The starting design is a 122-residue nanobody that sits across the β-strands of its target, a lipid/polyisoprenoid-binding YceI-like domain-containing protein from Verrucomicrobiota. All structures and changes in binding described here are predictions, not measurements.

Target sequence: MKLSLCLFCLMAGSALADTSRWSGTSAISFDGTSTLHDWGGKVAAKPFATTVTTDAAGNPTRVEAIVTVEVAKMDTAEAKRDENMLKAMQATAYPLITGVIDTPFTALHQGDAVPVTLPLKLNMLGKTQTLTGRISHWQQQGDKASFDLDFELSLKKSDIKVPSVLLIIRVGDTIKVHAAVSLKRNPS

Starting nanobody: QVQLQESGGGLVQAGGSLRLSCAAAGRISSILIMGWFRQAPGKEREFVGTMQFGGGYTYYADSVKGRFIISRDNAKNTVYLQMNSLKPEDTAVYYCAALGSPVGSDDFQWYWGQGTQVTVSS

The two are predicted to dock like this:
């Protein structure tokens, strides 16, 4: 045979998945182009939780996070552009942008020099898109970690309607998003 | 279809309390977030607070932090908004909102209730 009853009890006690909980913040910037000038904006994500699941041997297996942004708090440093952006984002009907991450840990990092591709689902304007982000500049020291996350959005694929000014000034379709993420592990 | 139903609104004196509830019903397979928004006459709808269902984490607008508390029934798709120390500026229609996935879909979307009136008299 294999294992004694006492050994099964010990292994059963060790076989439970364990979780660690982290409190997160993110400063987010976004950059776009136009035929006249490049433009950009900033927003802070609402504080969020990140859960990391480990197997019985202690290896990380899964990362989960839900991150929200209030559309009304996005700031492009110009009041008229902020107003137009809120209208284009239909902020009254869709006041939140939500990113959902539920990812196997092996997709986050496979080595110090290799960027990690992070799948995420972004709900914006009532629609969910699956996007691919890149993690870079990972640092961890004790109960703190930080990293950058970068991804791109298409205005057309997001159904964001941007007014053209006299058909002369056009906003570029691609929006680059940069998120600086800070995590702090919560006590057990 | 997924439907959200608010209840508990009414008229209350400044400094008083009210408790709103919101139940999600219909063909929904999961809820990630439920929460509350409000809209005063002539103003844009504004965020009040949300709760993430995984882990129960809550987030509040600065204007209500410390006075409003979001909670849920663990066994149900129901959230509550306990509103304490109410002020006339809290007068608004309060809308329940949920981010969830309908049955048969891997995608998430926001659902909105019809709203319940809260009036705070001075």
């Amino acid at each position: 045979m294999k294992l004694s009853l006492c050994l099964f009890c010990l292994m059963a006690g060790s076989a439970l998945a364990d979780t660690s909980r982290w409190s997160g913040t993110s400063a987010i910037s976004f950059d776009g182009t136009s035929t006249l000038h490049d433009w950009g904006g900033k927003v802070a994500a609402k504080p969020f939780a990140t859960t990391v699941t480990t197997d019985a041997a202690g290896n990380p297996t899964r990362v989960e996070a839900i991150v929200t942004v209030e559309v009304a708090k996005m700031d492009t440093a110009e009041a008229k552009r902020d107003e137009n952006m809120l209208k284009a984002m239909q902020a009254t009907a869709y006041p939140l942008i939500t990113g959902v991450i539920d990812t196997p840990f092996t997709a986050l990092h496979q080595g110090d020099a290799v960027p990690v591709t992070l799948p995420l689902k972004l709900n914006m304007l009532g629609k969910t898109q699956t996007l691919t982000g890149r993690i870079s500049h990972w640092q961890q020291q004790g109960d703190k970690a930080s990293f950058d996350l970068d991804f791109e959005l298409s205005l057309k694929k997001s159904d964001i309607k941007v007014p053209s000014v006299l058909l002369i000034i056009r906003v570029g379709d691609t929006i680059k998003v940069h998120a600086a993420v800070s995590l702090k592990r919560n006590p057990s | 279809q997924v439907q959200l139903q608010e209840s508990g609104g009414g008229l209350v004196q400044a400094g008083g309390s009210l408790r709103l509830s919101c139940a999600a019903a219909g063909r929904i397979s999961s809820i990630l977030i439920m929460g509350w928004f409000r809209q005063a006459p002539g103003k844009e709808r504004e965020f009040v607070g949300t709760m993430q269902f995984g882990g129960g984490y809550t987030y509040y607008a600065d204007s209500v932090k410390g006075r409003f508390i979001i909670s849920r029934d663990n066994a149900k798709n129901t959230v509550y908004l306990q509103m304490n120390s109410l002020k006339p500026e809290d007068t608004a229609v309060y809308y329940c909102a949920a981010l969830g996935s309908p049955v048969g879909s891997d995608d998430f979307q926001w659902y909105w209730g019809q709203g319940t009136q809260v009036t705070v008299s001075s």

Residues are numbered sequentially along each chain, not by an antibody scheme. In CDR1, Leu32 and Ile33 rest on target Ile66. In CDR2, Gln52 also meets Ile66, Tyr57 covers target Ala49, and Tyr59 lies along target Lys46, Pro47 and Phe48. CDR3 reaches target Leu96, Thr98, Val100, Lys121, Asn123 and Thr128. The framework takes part too, with Phe37 and Trp112 against target Pro95, and Phe47 against target Lys46 and Glu70.

Each round makes replacements in the best nanobody so far, called the incumbent, and is judged against it.

## Round 1: CDR2 and CDR3

Gln52Ile, Phe108Tyr and Trp110Ile together are predicted to be strongly damaging. The original side chains touch target Ile66, Val100 and Leu96, respectively. The variant cannot be placed reliably on the target, so its contacts are unknown. Removing the broad tryptophan ring may cost hydrophobic packing, but no replacement is tested separately.

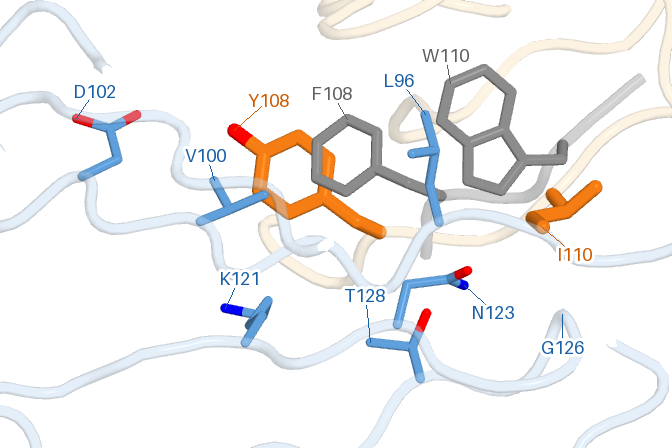
Phe108Tyr and Trp110Ile, with old side chains in gray, new ones in orange, and target residues including Leu96, Val100 and Asn123 in blue. These views use one predicted model apiece and draw its polar contacts as dashes; the text counts only contacts that most of the models share.

## Round 2: All three loops

The combination of Leu32Phe, Tyr59Ile and Phe108Leu is predicted to be tolerated, with no clear gain, so the incumbent stays. Phe32 keeps the packing on target Ile66 and Val100, and Leu108 that on target Val100 and Lys121, suggesting some freedom in hydrophobic shape. Ile59 loses a hydrogen bond to the backbone of target Pro47. Elsewhere, some framework packing disappears, while binder Trp110 gains a hydrogen bond to target Asn123.

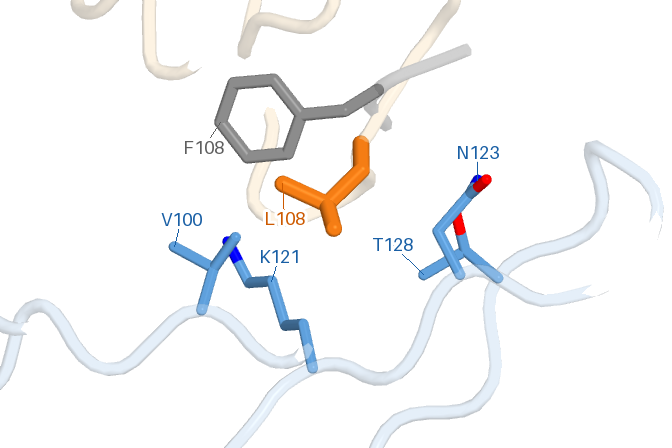
Phe108Leu beside target Val100, Lys121, Asn123 and Thr128.

## Round 3: Positions 50, 107 and 110

Thr50Asn, Asp107Tyr and Trp110Tyr are predicted to be damaging and are dropped. In the incumbent, Thr50 has no lasting contact, Asp107 leans on target Thr128, and Trp110 on target Leu96. A smaller ring may cover that leucine less well, although the new complex is too uncertain to tell.

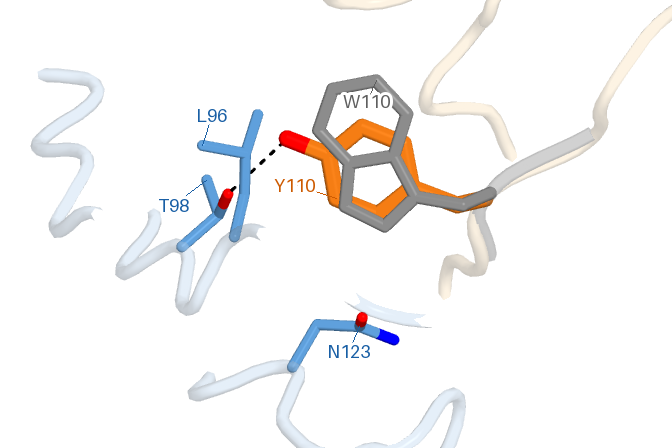
Trp110Tyr with target Leu96, Thr98 and Asn123.

## Round 4: Positions 59, 106 and 108

With Tyr59Arg, Asp106Ala and Phe108Leu, the predicted effect is severely damaging, and the incumbent stands. No dependable binding geometry emerges. Leu108 appears in the tolerated variant of round 2, which directs suspicion toward the other replacements. Arg59 could bring a positive charge close to target Lys46, while Ala106 removes a negative charge from a residue whose backbone bonds to target Lys121.

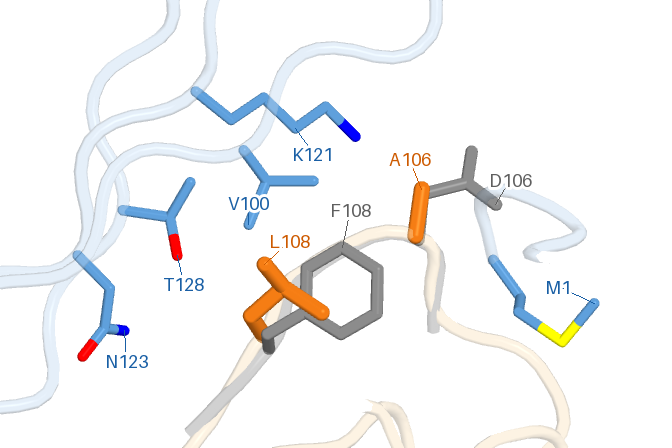
Phe108Leu and Asp106Ala with target Val100, Lys121, Asn123 and Thr128.

## Round 5: CDR1 and CDR2

Leu32Tyr, Tyr57Arg and Tyr59Arg are predicted to be highly damaging and are not kept. The two tyrosines lying along target Lys46 to Ala49 become flexible cations, whose placement is unresolved. Arg59 recurs from round 4, consistent with a poor match to this patch, though it is never tried alone.

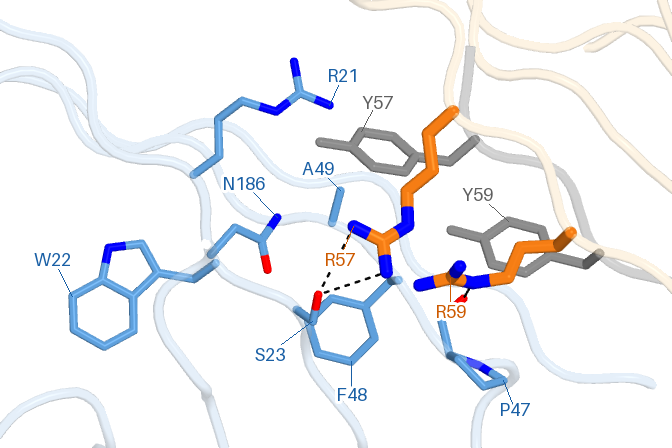
Tyr59Arg and Tyr57Arg with target Arg21, Pro47, Phe48 and Ala49.

## Round 6: Position 99

On its own, Leu99Gln is predicted to be damaging, so the starting design remains the incumbent. Leu99 packs against target Thr98, whereas the glutamine variant has no trustworthy modelled arrangement. With these neighbouring residues, the polar amide apparently does not make up for the leucine's packing.

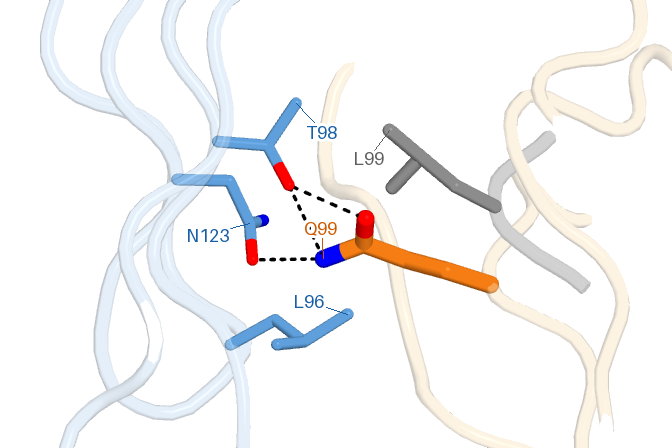
Leu99Gln with target Leu96, Thr98 and Asn123.

## Round 7: Positions 54, 55 and 59

Gly54Arg, Gly55Arg and Tyr59Ser are predicted to be strongly advantageous, and this variant becomes the incumbent. The glycines offer almost no contact, whereas both arginines form salt bridges with target Glu64. These plausibly outweigh the nearness of Arg55 to the like charge of target Arg62, and the packing lost at Ser59, which only grazes target Lys46. Binder Tyr57 and Trp112 also gain hydrogen bonds, to target Thr51 and the backbone of target Ala93, respectively.

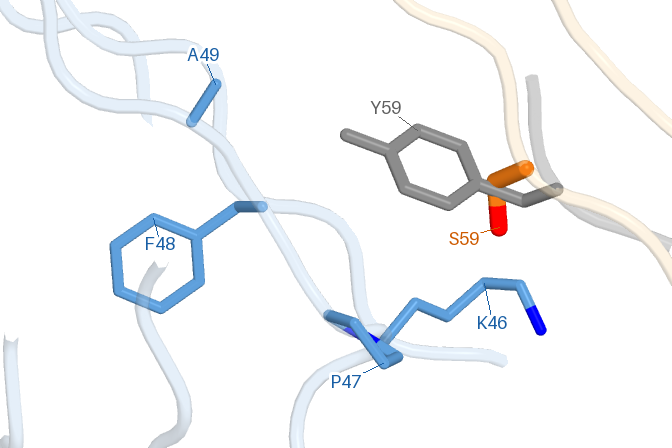
Tyr59Ser beside target Lys46, Pro47, Phe48 and Ala49.

## Round 8: Within CDR2

Making Thr50Ser, Arg54Asn and Tyr57Ile is predicted to be severely damaging, and all are discarded. Ser50 loses a glancing contact with target Leu96, and Asn54 loses the salt bridge to target Glu64. Ile57 still meets target Ala49 but, lacking a ring and a hydroxyl, neither packs against target Arg21 nor bonds to target Thr51. Any of these losses may contribute.

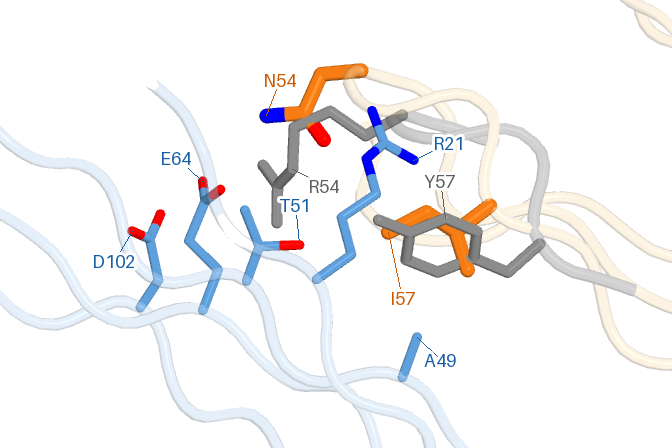
Tyr57Ile and Arg54Asn with target Arg21, Ala49, Thr51 and Glu64.

## Round 9: Position 52

The single replacement Gln52Trp is predicted to be advantageous and is carried forward. Glutamine touches target Ile66 and hydrogen-bonds to its backbone. Tryptophan gives up that bond but spreads over target Glu64, Ala65 and Ile66, and this wider coverage of the strand probably explains the gain.

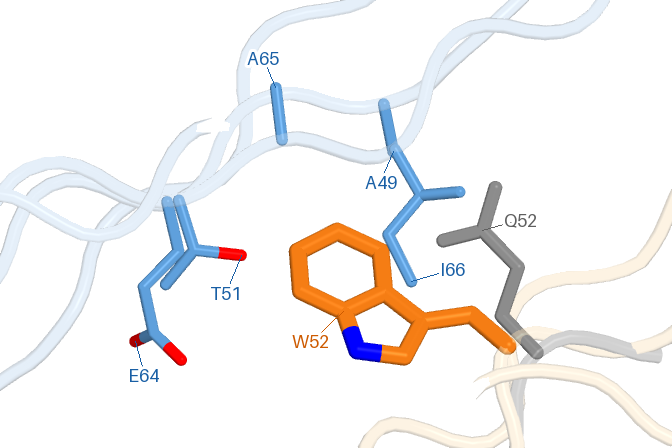
Gln52Trp beside target Glu64, Ala65 and Ile66.

## Round 10: Positions 52, 54 and 99

Trp52Ile, Arg54Ala and Leu99Trp are predicted to be strongly damaging, leaving the incumbent in place. They remove the newly added ring and a salt bridge to target Glu64, and may crowd target Thr98. Without a credible model of the complex, these effects cannot be ranked.

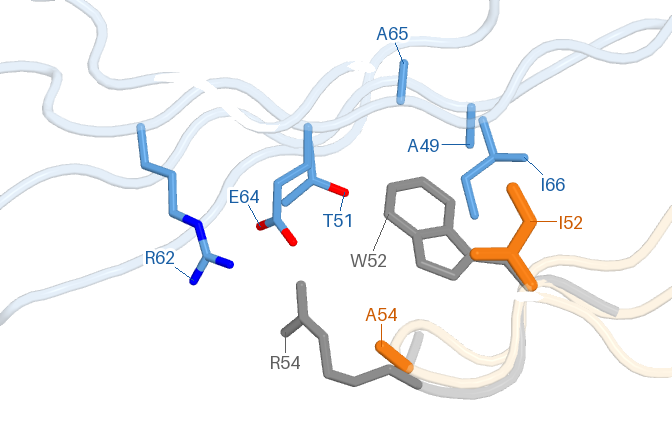
Trp52Ile and Arg54Ala, laid onto the incumbent's pose, with target Arg62, Glu64, Ala65 and Ile66.

## Round 11: Positions 52, 55 and 57

Taken together, Trp52Asp, Arg55Ser and Tyr57Phe are predicted to be tolerated, with too little change to displace the incumbent. Asp52 contacts only target Ile66, and Ser55 loses the salt bridge to target Glu64. In possible compensation, binder Arg54 gains packing on target Ile66 and a salt bridge to target Asp102, while Phe57 settles along target Pro47 to Ala49.

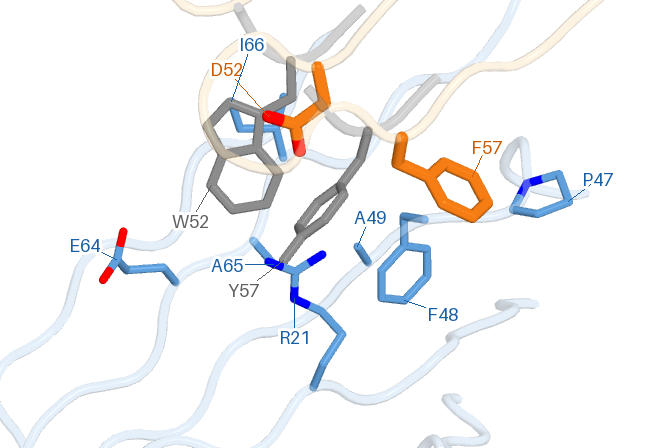
Tyr57Phe and Trp52Asp with target Pro47, Phe48, Ala49 and Ile66.

## Round 12: Positions 54, 55 and 107

Arg54Ala, Arg55Lys and Asp107Thr are predicted to be about neutral and are not adopted. Ala54 no longer reaches target Glu64, but it also removes a like charge near target Arg62. Lys55 keeps a salt bridge to that glutamate, and Thr107 rests on target Thr128. One well-placed cation in CDR2 may therefore suffice.

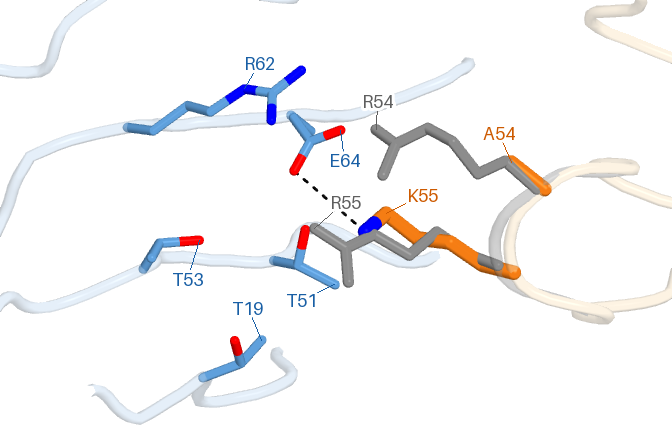
Arg55Lys and Arg54Ala with target Thr51, Arg62 and Glu64.

## Round 13: Positions 55, 57 and 99

For Arg55Tyr, Tyr57Arg and Leu99Trp, the predicted result is highly damaging, so the incumbent holds. How this variant would sit is unclear. Tyr55 cannot form a salt bridge with target Glu64, and Arg57 could be repelled by target Arg21, against which the tyrosine packs. Trp99 again adds bulk where leucine meets target Thr98.

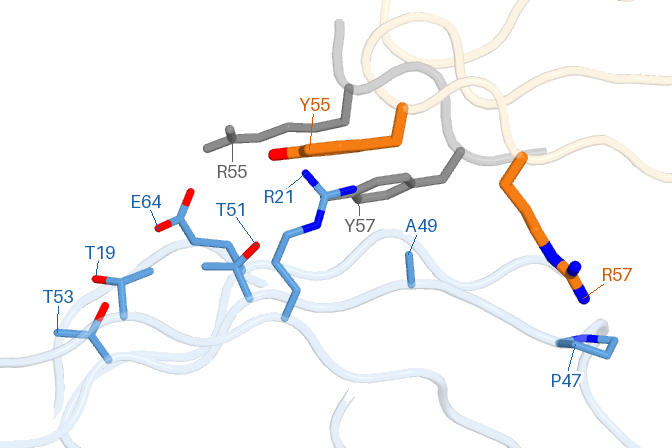
Arg55Tyr and Tyr57Arg with target Arg21, Ala49, Thr51 and Glu64.

## Round 14: Position 107

Asp107Glu is predicted to be tolerated, without a benefit that would change the incumbent. Aspartate only brushes target Thr128, while the longer glutamate hydrogen-bonds to its backbone. Binder Phe108 loses its own backbone bond to that threonine, so the changes may cancel.

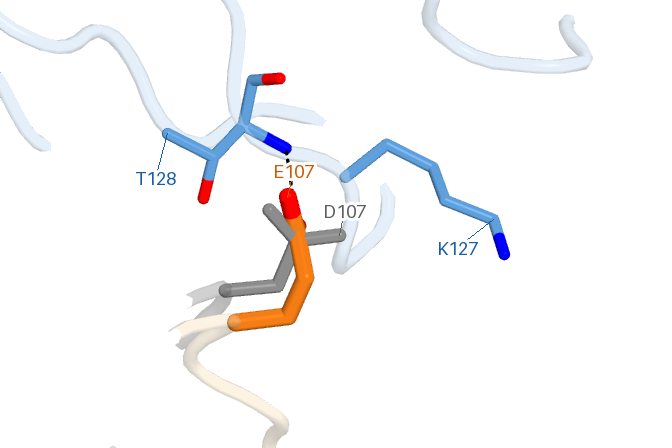
Asp107Glu beside target Lys127 and Thr128.

## Round 15: CDR1 and CDR3

Ile33Leu, Leu99Gln and Phe108Leu are predicted to be advantageous, giving a new incumbent. Leu33 stays on target Ile66. Gln99 trades packing on target Thr98 for hydrogen bonds to both Thr98 and Asn123. Leu108 packs against the same pair, and its backbone now bonds to that of target Gly126 instead of to target Asn123 and Thr128. Binder Asp106 gains a salt bridge to target Lys121.

Leu99Gln alone is predicted to be damaging in round 6, so its value appears to depend on context. Leu108 may let CDR3 settle differently, but CDR1 and CDR2 have changed too.

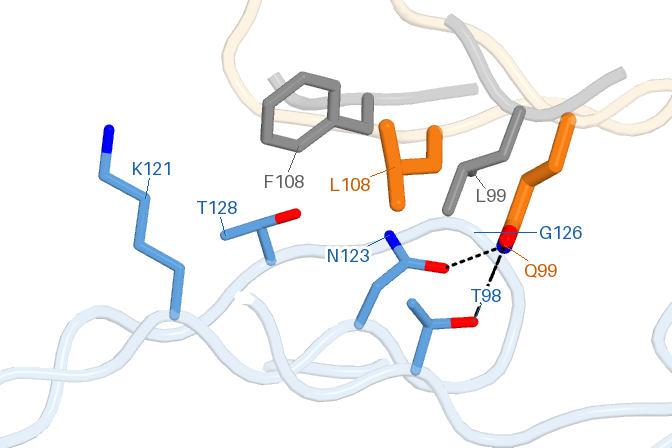
Phe108Leu and Leu99Gln with target Thr98, Asn123 and Gly126.

## The resulting design

The best design overall is that of round 15, predicted to bind far better than the start. It carries Ile33Leu, Gln52Trp, Gly54Arg, Gly55Arg, Tyr59Ser, Leu99Gln and Phe108Leu, and its interface is modelled with confidence.

Final nanobody: QVQLQESGGGLVQAGGSLRLSCAAAGRISSILLMGWFRQAPGKEREFVGTMWFRRGYTSYADSVKGRFIISRDNAKNTVYLQMNSLKPEDTAVYYCAAQGSPVGSDDLQWYWGQGTQVTVSS

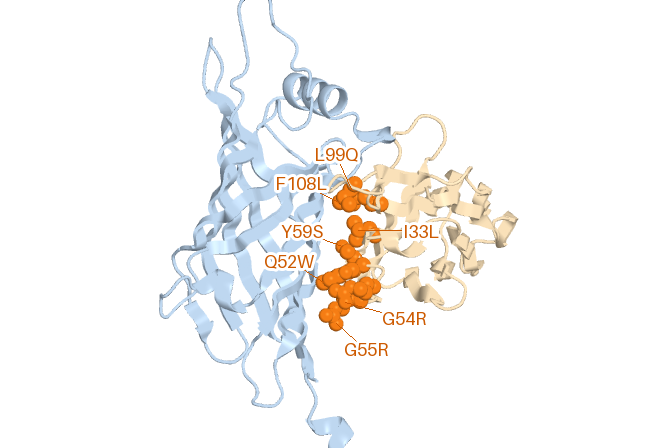
The whole final complex, with the target in pale blue, the binder in pale orange, and side chains that differ from the start as orange spheres.

Against this target, the predictions favor a cation at binder position 54 or 55 to pair with target Glu64, tryptophan at 52 to cover the same strand, and an aromatic ring at 57 over target Ala49. Position 59 can be small. Hydrophobic residues at 32 and 33 suit target Ile66, while binder Phe37, Phe47, Trp110 and Trp112 cluster around target Pro95 and Leu96. In CDR3, the favored design pairs Gln99 with Leu108 at target Thr98 and Asn123, and keeps aspartates at 106 and 107 facing target Lys121 and Lys127.

The predictions argue against arginine at binder position 57 or 59, tryptophan at 99, and smaller residues at 110, although each of these warnings rests on replacements made in combination.